Interface substitutions in a nanobody designed against a bacterial NIPSNAP domain

The target is a bacterial NIPSNAP domain-containing protein, and the sequence used may represent one domain of it. The site is mainly helical, with additional residues from strands and loops, and mixes isoleucines and aromatic rings with polar and charged side chains. The binder is a 117-residue nanobody (VHH). All structures and changes in binding described here are computational predictions, not measurements.

Target sequence: MDKKIIEILQYELKAATGKEFHRIMTEISVPLHEKTGIDVISYGNSLHNSDSYYLIRAFSDFDEMNNILTAFYSSDSWINGPKIEIIEKINKSMKSIIALPNVSIDALRRSGYIVGGKNYISV

Starting nanobody sequence: QLQLVESGGGLVQAGGSLRLSCTASGSVNDMGWFRQGPGKEREFVAYIFFRNGNTYYADSVKGRFTISRDNAKNTLYLQMNSLKSEDTAVYYCAADKNYRPGGDLVWGKGTRVTVSS

Folding the sequences together gives this model.
Amino acid sequence: MDKKIIEILQYELKAATGKEFHRIMTEISVPLHEKTGIDVISYGNSLHNSDSYYLIRAFSDFDEMNNILTAFYSSDSWINGPKIEIIEKINKSMKSIIALPNVSIDALRRSGYIVGGKNYISV
Amino acid sequence: QLQLVESGGGLVQAGGSLRLSCTASGSVNDMGWFRQGPGKEREFVAYIFFRNGNTYYADSVKGRFTISRDNAKNTLYLQMNSLKSEDTAVYYCAADKNYRPGGDLVWGKGTRVTVSS
């Protein structure tokens, strides 16, 4: 069964910054991830608190994860782009890394559209 | 565990200068300074990226503050000149060990700077 590594990030943000953090994620950070080839599965403000934020990314394995994230976060596009605004808003973060089969990742990607953009579940 | 220890805070008159230091207990990829003033949220001050040497400053400190490091001593500095009362804050050193967004920053305990008029 084909599996991928899923990184689940959760941020506690500074009070009243969740809307602006989401704007930066949607308009700058996620597009930059995609241009770099990083697979962003889902992201958004938590339903219970807009200053609680999640980001889910997928990688083929730990070696790819380490290599592509190192290249991404050391790039001039990240450093001169959103890094400072993002790290300034994060009070605390947690992460978990799990393995999921591709079919589970695809299902998660579809379900995640509820908070990352459009609600596709209505059908 | 990576540890960051700040020093050099104190009381200084407006227009004066102060130099903050932060020593890291291990290897880091980039480092910076943040501050939290009385009744305010923590804000960005300055950052240095070790890979390319680039430095970044908040608009409020540009031209007055200089961030630098001494690789031999594993120490980050913040030279603060032309200090103003609004620079009064606890100054925190932060480091990114693994080139990961925000969530992997390590923070020092902070050093207090008070600027009197």

Numbering is sequential along each chain and follows no antibody scheme. In the starting model, binder F34, F44, Y47, F49 and L105 cover a surface built around target I79, I84 and I87, while binder Y99 and P101 meet target Y73. Salt bridges link binder D30 and D96 to target K83, and binder R51 to target D76. Every substitution is in the binder, and each variant is compared with the baseline, the best design up to that point.

F49M with D104S is predicted to be deleterious. Binder F49 rests on target I79 and K83, whereas binder D104 only grazes target S93. Exchanging a rigid ring for flexible methionine may loosen the packing, but the variant cannot be placed reliably on the target and the two effects cannot be separated.

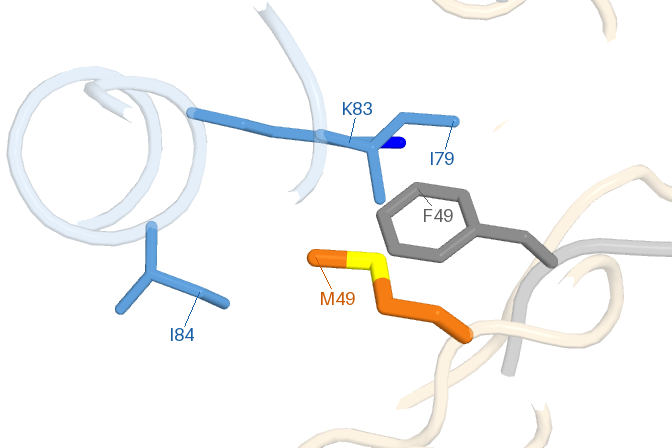
F49M, with the old side chain in gray, the new one in orange, and target I79, K83 and I84 in blue. In every panel, a dashed line is a polar contact in that particular model; the text follows the consensus of the predictions, so the two can differ.

Y99M comes out far behind in the prediction. The tyrosine lies against target T70, Y73 and S74, and no dependable binding geometry emerges with methionine. A broad, flat ring probably covers this stretch of helix better than a narrow chain.

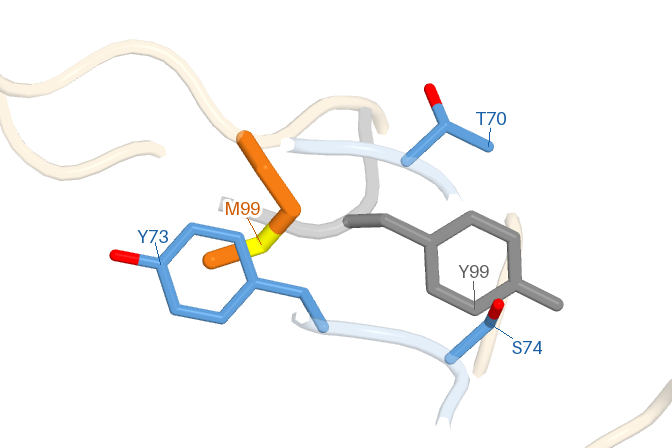
Y99M overlaid on the baseline pose, with target T70, Y73 and S74.

F49W is predicted to be highly damaging. Tryptophan keeps the aromatic character of the residue facing target I79 and K83 but adds bulk. Crowding is a plausible cause, although the modelled complex is too uncertain to show it.

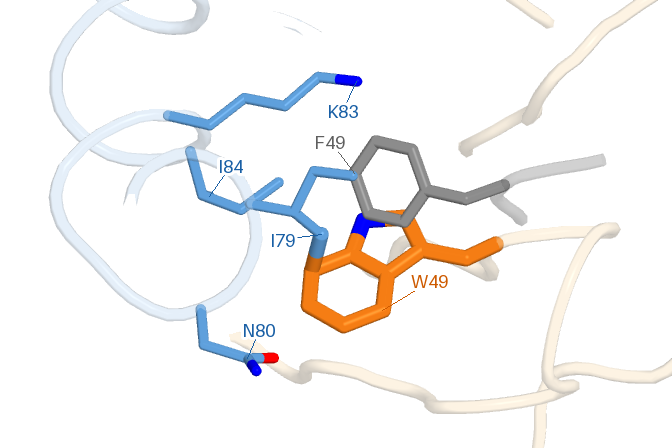
F49W beside target I79, N80, K83 and I84.

Y47F is predicted to be strongly deleterious. Binder Y47 sits against target K83, I84 and I87, and removing just its hydroxyl leaves the nanobody without a well-defined placement. These packing contacts do not explain so large an effect.

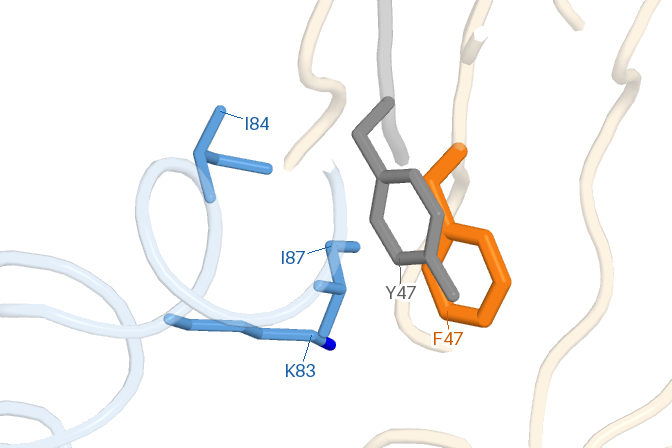
Y47F with target K83, I84 and I87.

D30E falls far behind the baseline in the prediction. The aspartate forms a salt bridge with target K83, and glutamate offers the same charge on a chain one methylene longer. The variant's orientation is unresolved, but the result suggests that the position of the carboxylate matters as well as its charge.

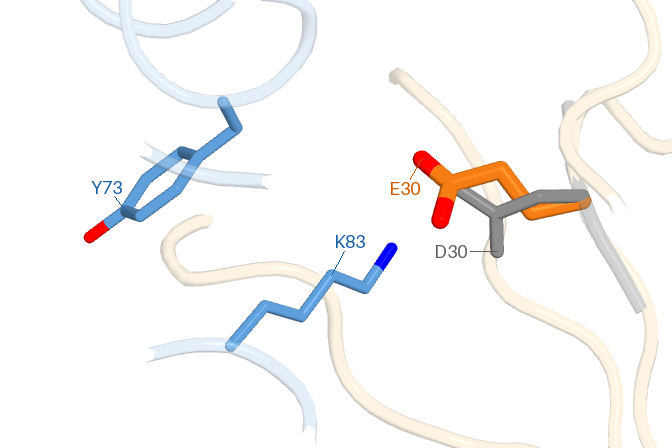
D30E superimposed on the baseline pose, with target Y73 and K83.

For Y47D, the predicted effect is severely damaging. A ring covering target I84 and I87 gives way to a short, charged group, and no credible complex results. Aspartate presumably covers these isoleucines poorly and is costly to bury, even with target K83 nearby.

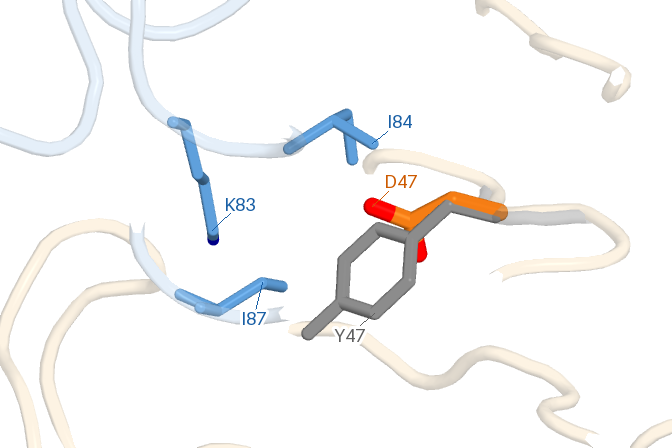
Y47D overlaid on the baseline pose, with target K83, I84 and I87.

F49R combined with D96K is predicted to be strongly deleterious. Both original residues contact target K83, binder F49 through packing and binder D96 through a salt bridge. Placing positive charges around that lysine probably causes repulsion, though the new contacts are uncertain and neither substitution is isolated.

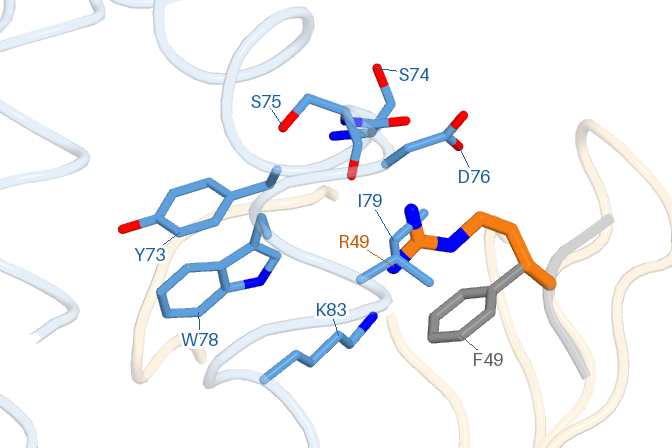
F49R on the baseline pose, with target residues including D76, I79 and K83.

R51S comes out behind in the prediction. The arginine pairs with target D76 and hydrogen-bonds to the backbone of target S74. Serine is uncharged and probably too short to take over either role, although no trustworthy structure is available to confirm this.

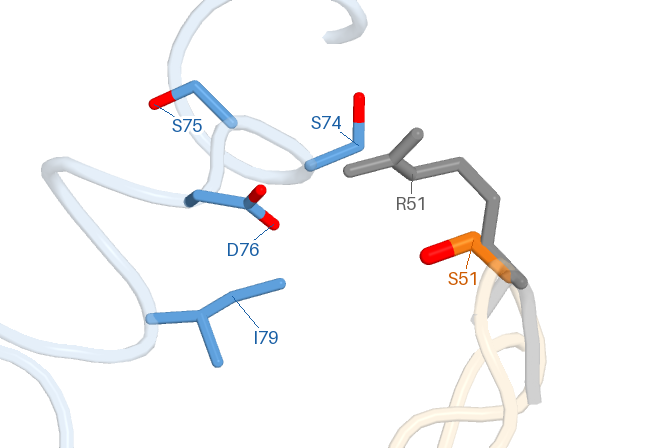
R51S superimposed on the baseline pose, with target S74, S75, D76 and I79.

Y56I is predicted to be damaging. Binder Y56 hydrogen-bonds to target N80, which an isoleucine side chain cannot do. With the variant's placement uncertain, the cost could reflect loss of the hydroxyl, the ring or both.

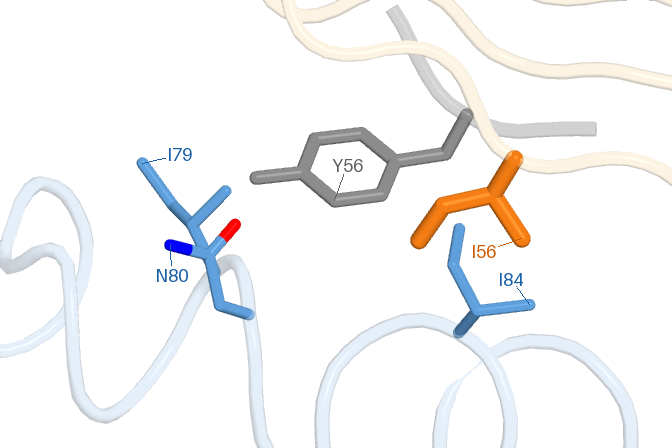
Y56I near target I79, N80 and I84.

Together, R51N and G103D are predicted to be deleterious. Asparagine cannot keep the salt bridge to target D76, and aspartate adds charge where binder G103 only brushes target Y11, I90 and S93. The complex is poorly defined. Loss of the arginine would fit the R51S result, but G103D may also contribute.

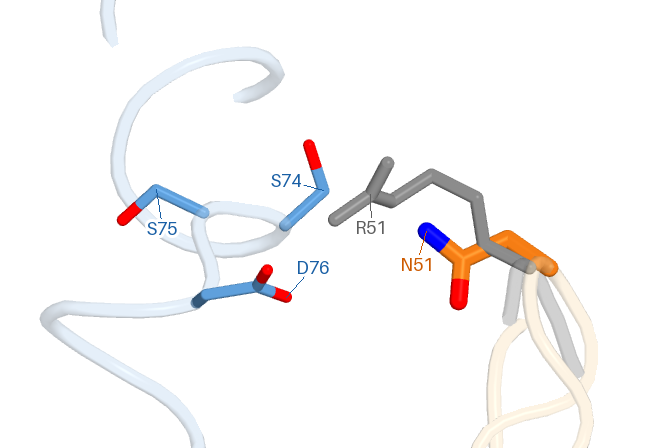
R51N overlaid on the baseline pose, with target S74, S75 and D76.

The variant carrying D30Y and F49I comes out far behind in the prediction. It removes a carboxylate paired with target K83, shrinks the side chain on target I79, and yields no reliable arrangement of the chains. The sensitivity seen with D30E makes D30Y a plausible cause, without establishing it.

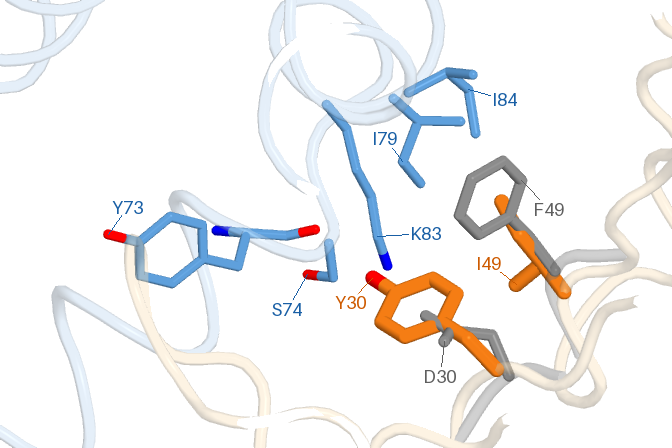
F49I and D30Y on the baseline pose, with target residues including Y73, I79 and K83.

Y56L is predicted to be highly damaging. Like isoleucine, leucine lacks both the ring and a group able to hydrogen-bond to target N80, suggesting that hydrophobicity alone is insufficient here. The model is too uncertain to explain why leucine costs more.

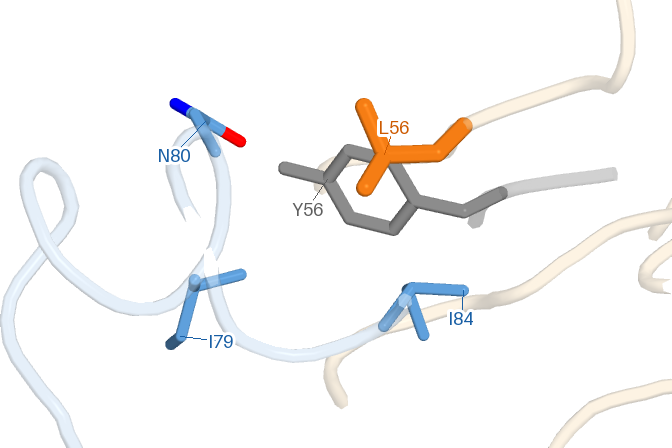
Y56L near target I79, N80 and I84.

The variant carrying F49I and G103E comes out ahead in the prediction and replaces the starting design as the baseline. Binder I49 stays against target I79 but gives up the phenylalanine's contact with target K83. Binder E103 finds no consistent partner, where glycine lightly met target Y11, I90 and S93. These contacts do not explain the gain, and neither substitution can be credited alone. The result does show that I49 can be accommodated, pointing further to D30Y in the earlier pairing.

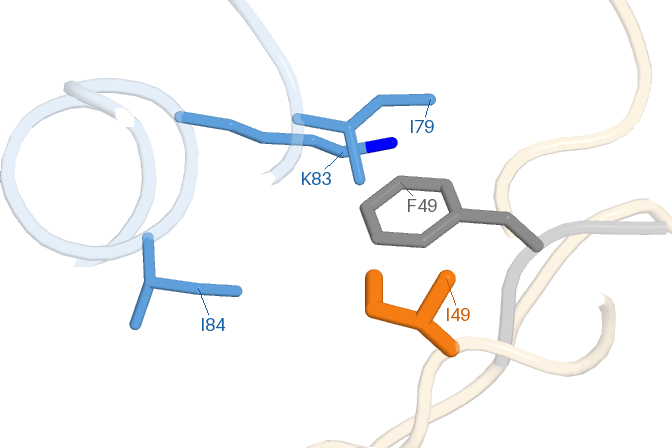
F49I with target I79, K83 and I84.

P101N is predicted to be beneficial and is carried forward. In the current baseline, binder P101 no longer holds a persistent contact with the target, whereas asparagine settles against target Y73. Releasing the backbone constraint of proline may let this binder loop fit the site better.

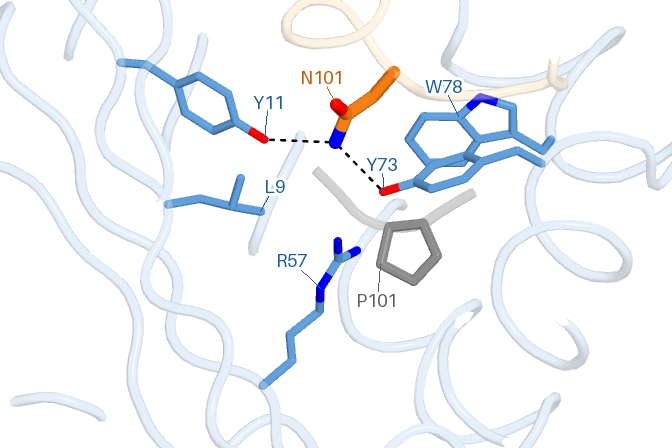
P101N with the earlier binder laid onto the variant's pose, beside target L9, Y11, R57, Y73 and W78.

N101D is predicted to be advantageous, and this variant becomes the baseline. Binder residue 101 trades its packing against target Y73 for a glancing contact with target K95, while binder E103 gains packing against target I87. A negative charge near the lysine may be favorable even without a salt bridge, and a shift in the loop may also contribute.

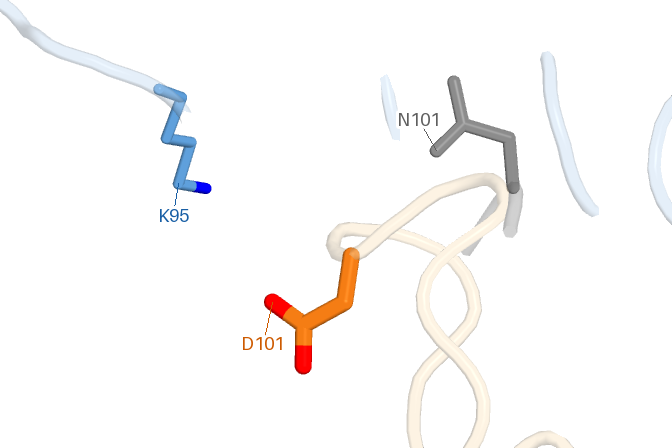
N101D with the earlier binder laid onto the variant's pose, beside target K95.

I49L comes out far behind in the prediction. Both isomers rest on target I79, so the local contact does not explain the difference. Elsewhere, hydrogen bonds from binder E41 to the backbone of target A15 and from binder N52 to target N80 disappear, as does the packing of binder E103 on target I87. Moving the side chain's branch point may alter how the whole nanobody sits, at a cost that a new salt bridge between binder D101 and target K95 does not offset.

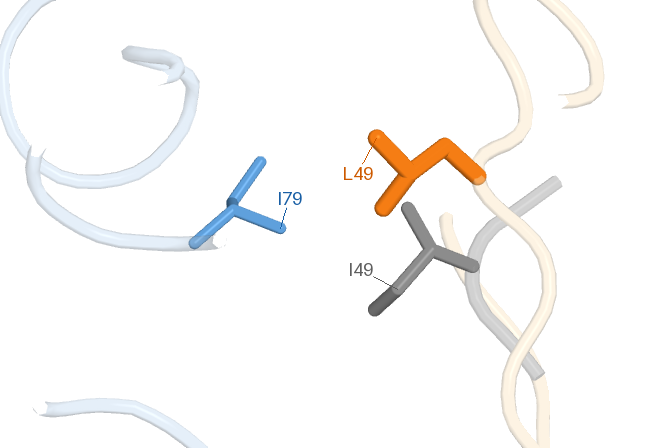
I49L with target I79.

R100T is predicted to be strongly deleterious. The long arginine lies along target N66 and T70, whereas threonine only skims target N66, L69, T70 and Y73. Binder E103 also loses its contact with target I87. The arginine probably contributes through reach and packing, since it has no salt bridge to the target.

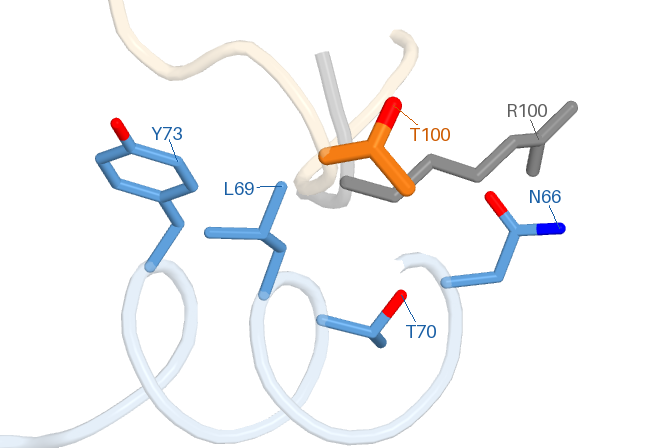
R100T with target N66, L69, T70 and Y73.

For D96A, the predicted effect is highly damaging. The salt bridge to target K83 is lost, and alanine makes no lasting contact in its place. Hydrogen bonds from binder N52 to target N80 and from binder E103 to target Y11 also go, although binder D101 gains a salt bridge with target K95. This single substitution suggests that binder D30 alone is not a sufficient partner for target K83.

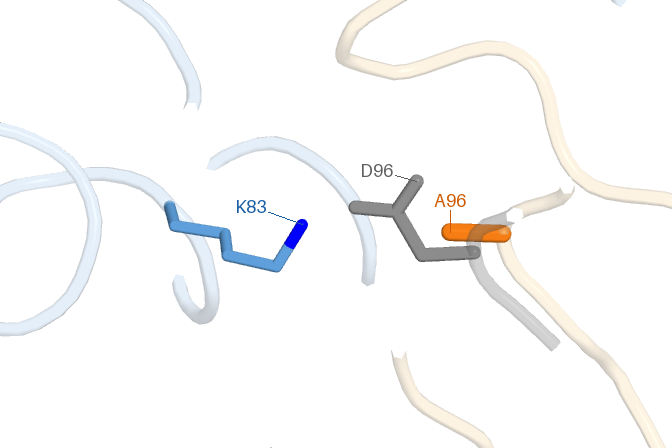
D96A with target K83.

Y99F comes out behind in the prediction. The ring still meets target Y73 and S74, but its contact with target T70 is gone. Binder E103 loses packing against target I86, I87 and I90, while binder R100 picks up target L69 and approaches the like charge of target K95. The hydroxyl may therefore help position the loop. The penalty is smaller than for Y99M, consistent with a role for the ring, although the baselines differ.

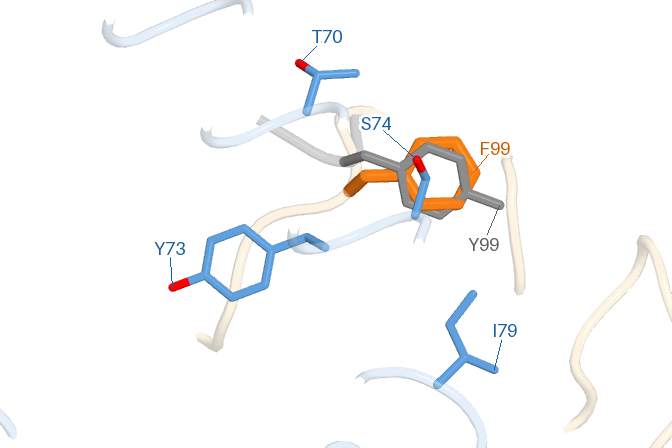
Y99F with target T70, Y73, S74 and I79.

The best design overall is the baseline reached with N101D. It differs from the starting nanobody by F49I, P101D and G103E, and comes out far ahead of it in the prediction. In its confidently modelled interface, binder E103 hydrogen-bonds to target Y11 and lies among target Y73, W78, I86, I87 and I90. Binder D104 hydrogen-bonds to target S93, and binder Y56 now rests on target I84, with binder N52 supplying the hydrogen bond to target N80.

Final nanobody sequence: QLQLVESGGGLVQAGGSLRLSCTASGSVNDMGWFRQGPGKEREFVAYIIFRNGNTYYADSVKGRFTISRDNAKNTLYLQMNSLKSEDTAVYYCAADKNYRDGEDLVWGKGTRVTVSS

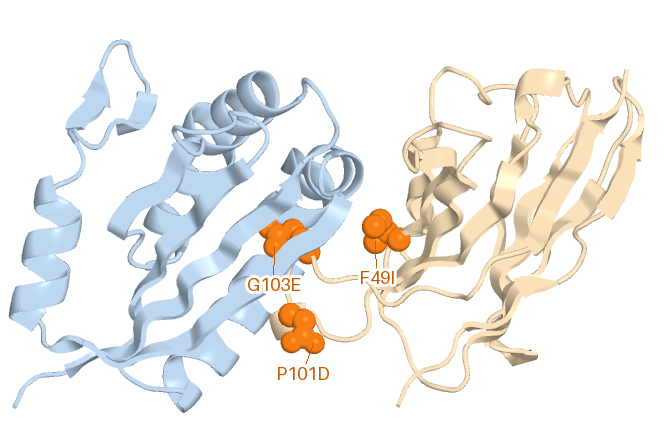
The whole final complex, with the target in pale blue, the binder in pale orange, and the side chains that differ from the start as orange spheres.

Against this target, the predictions favor a binder that covers the isoleucine surface while pairing with the charges beside it. Target K83 is best served by aspartates at binder positions 30 and 96, and target D76 by arginine at binder position 51. Tyrosine is preferred at binder positions 47, 56 and 99, with the hydroxyl mattering at both 47 and 99. Isoleucine at binder position 49 suits target I79, and arginine at 100 reaches along target N66 and T70. In the same binder loop, aspartate is favored at 101, and glutamate at 103 fits well in the final model, although its contribution is never isolated. The predictions argue against removing or reversing the negative charges around target K83, shortening either arginine, replacing the tyrosines with nonaromatic residues, and assuming that conservative exchanges such as D30E, Y47F or I49L will be tolerated.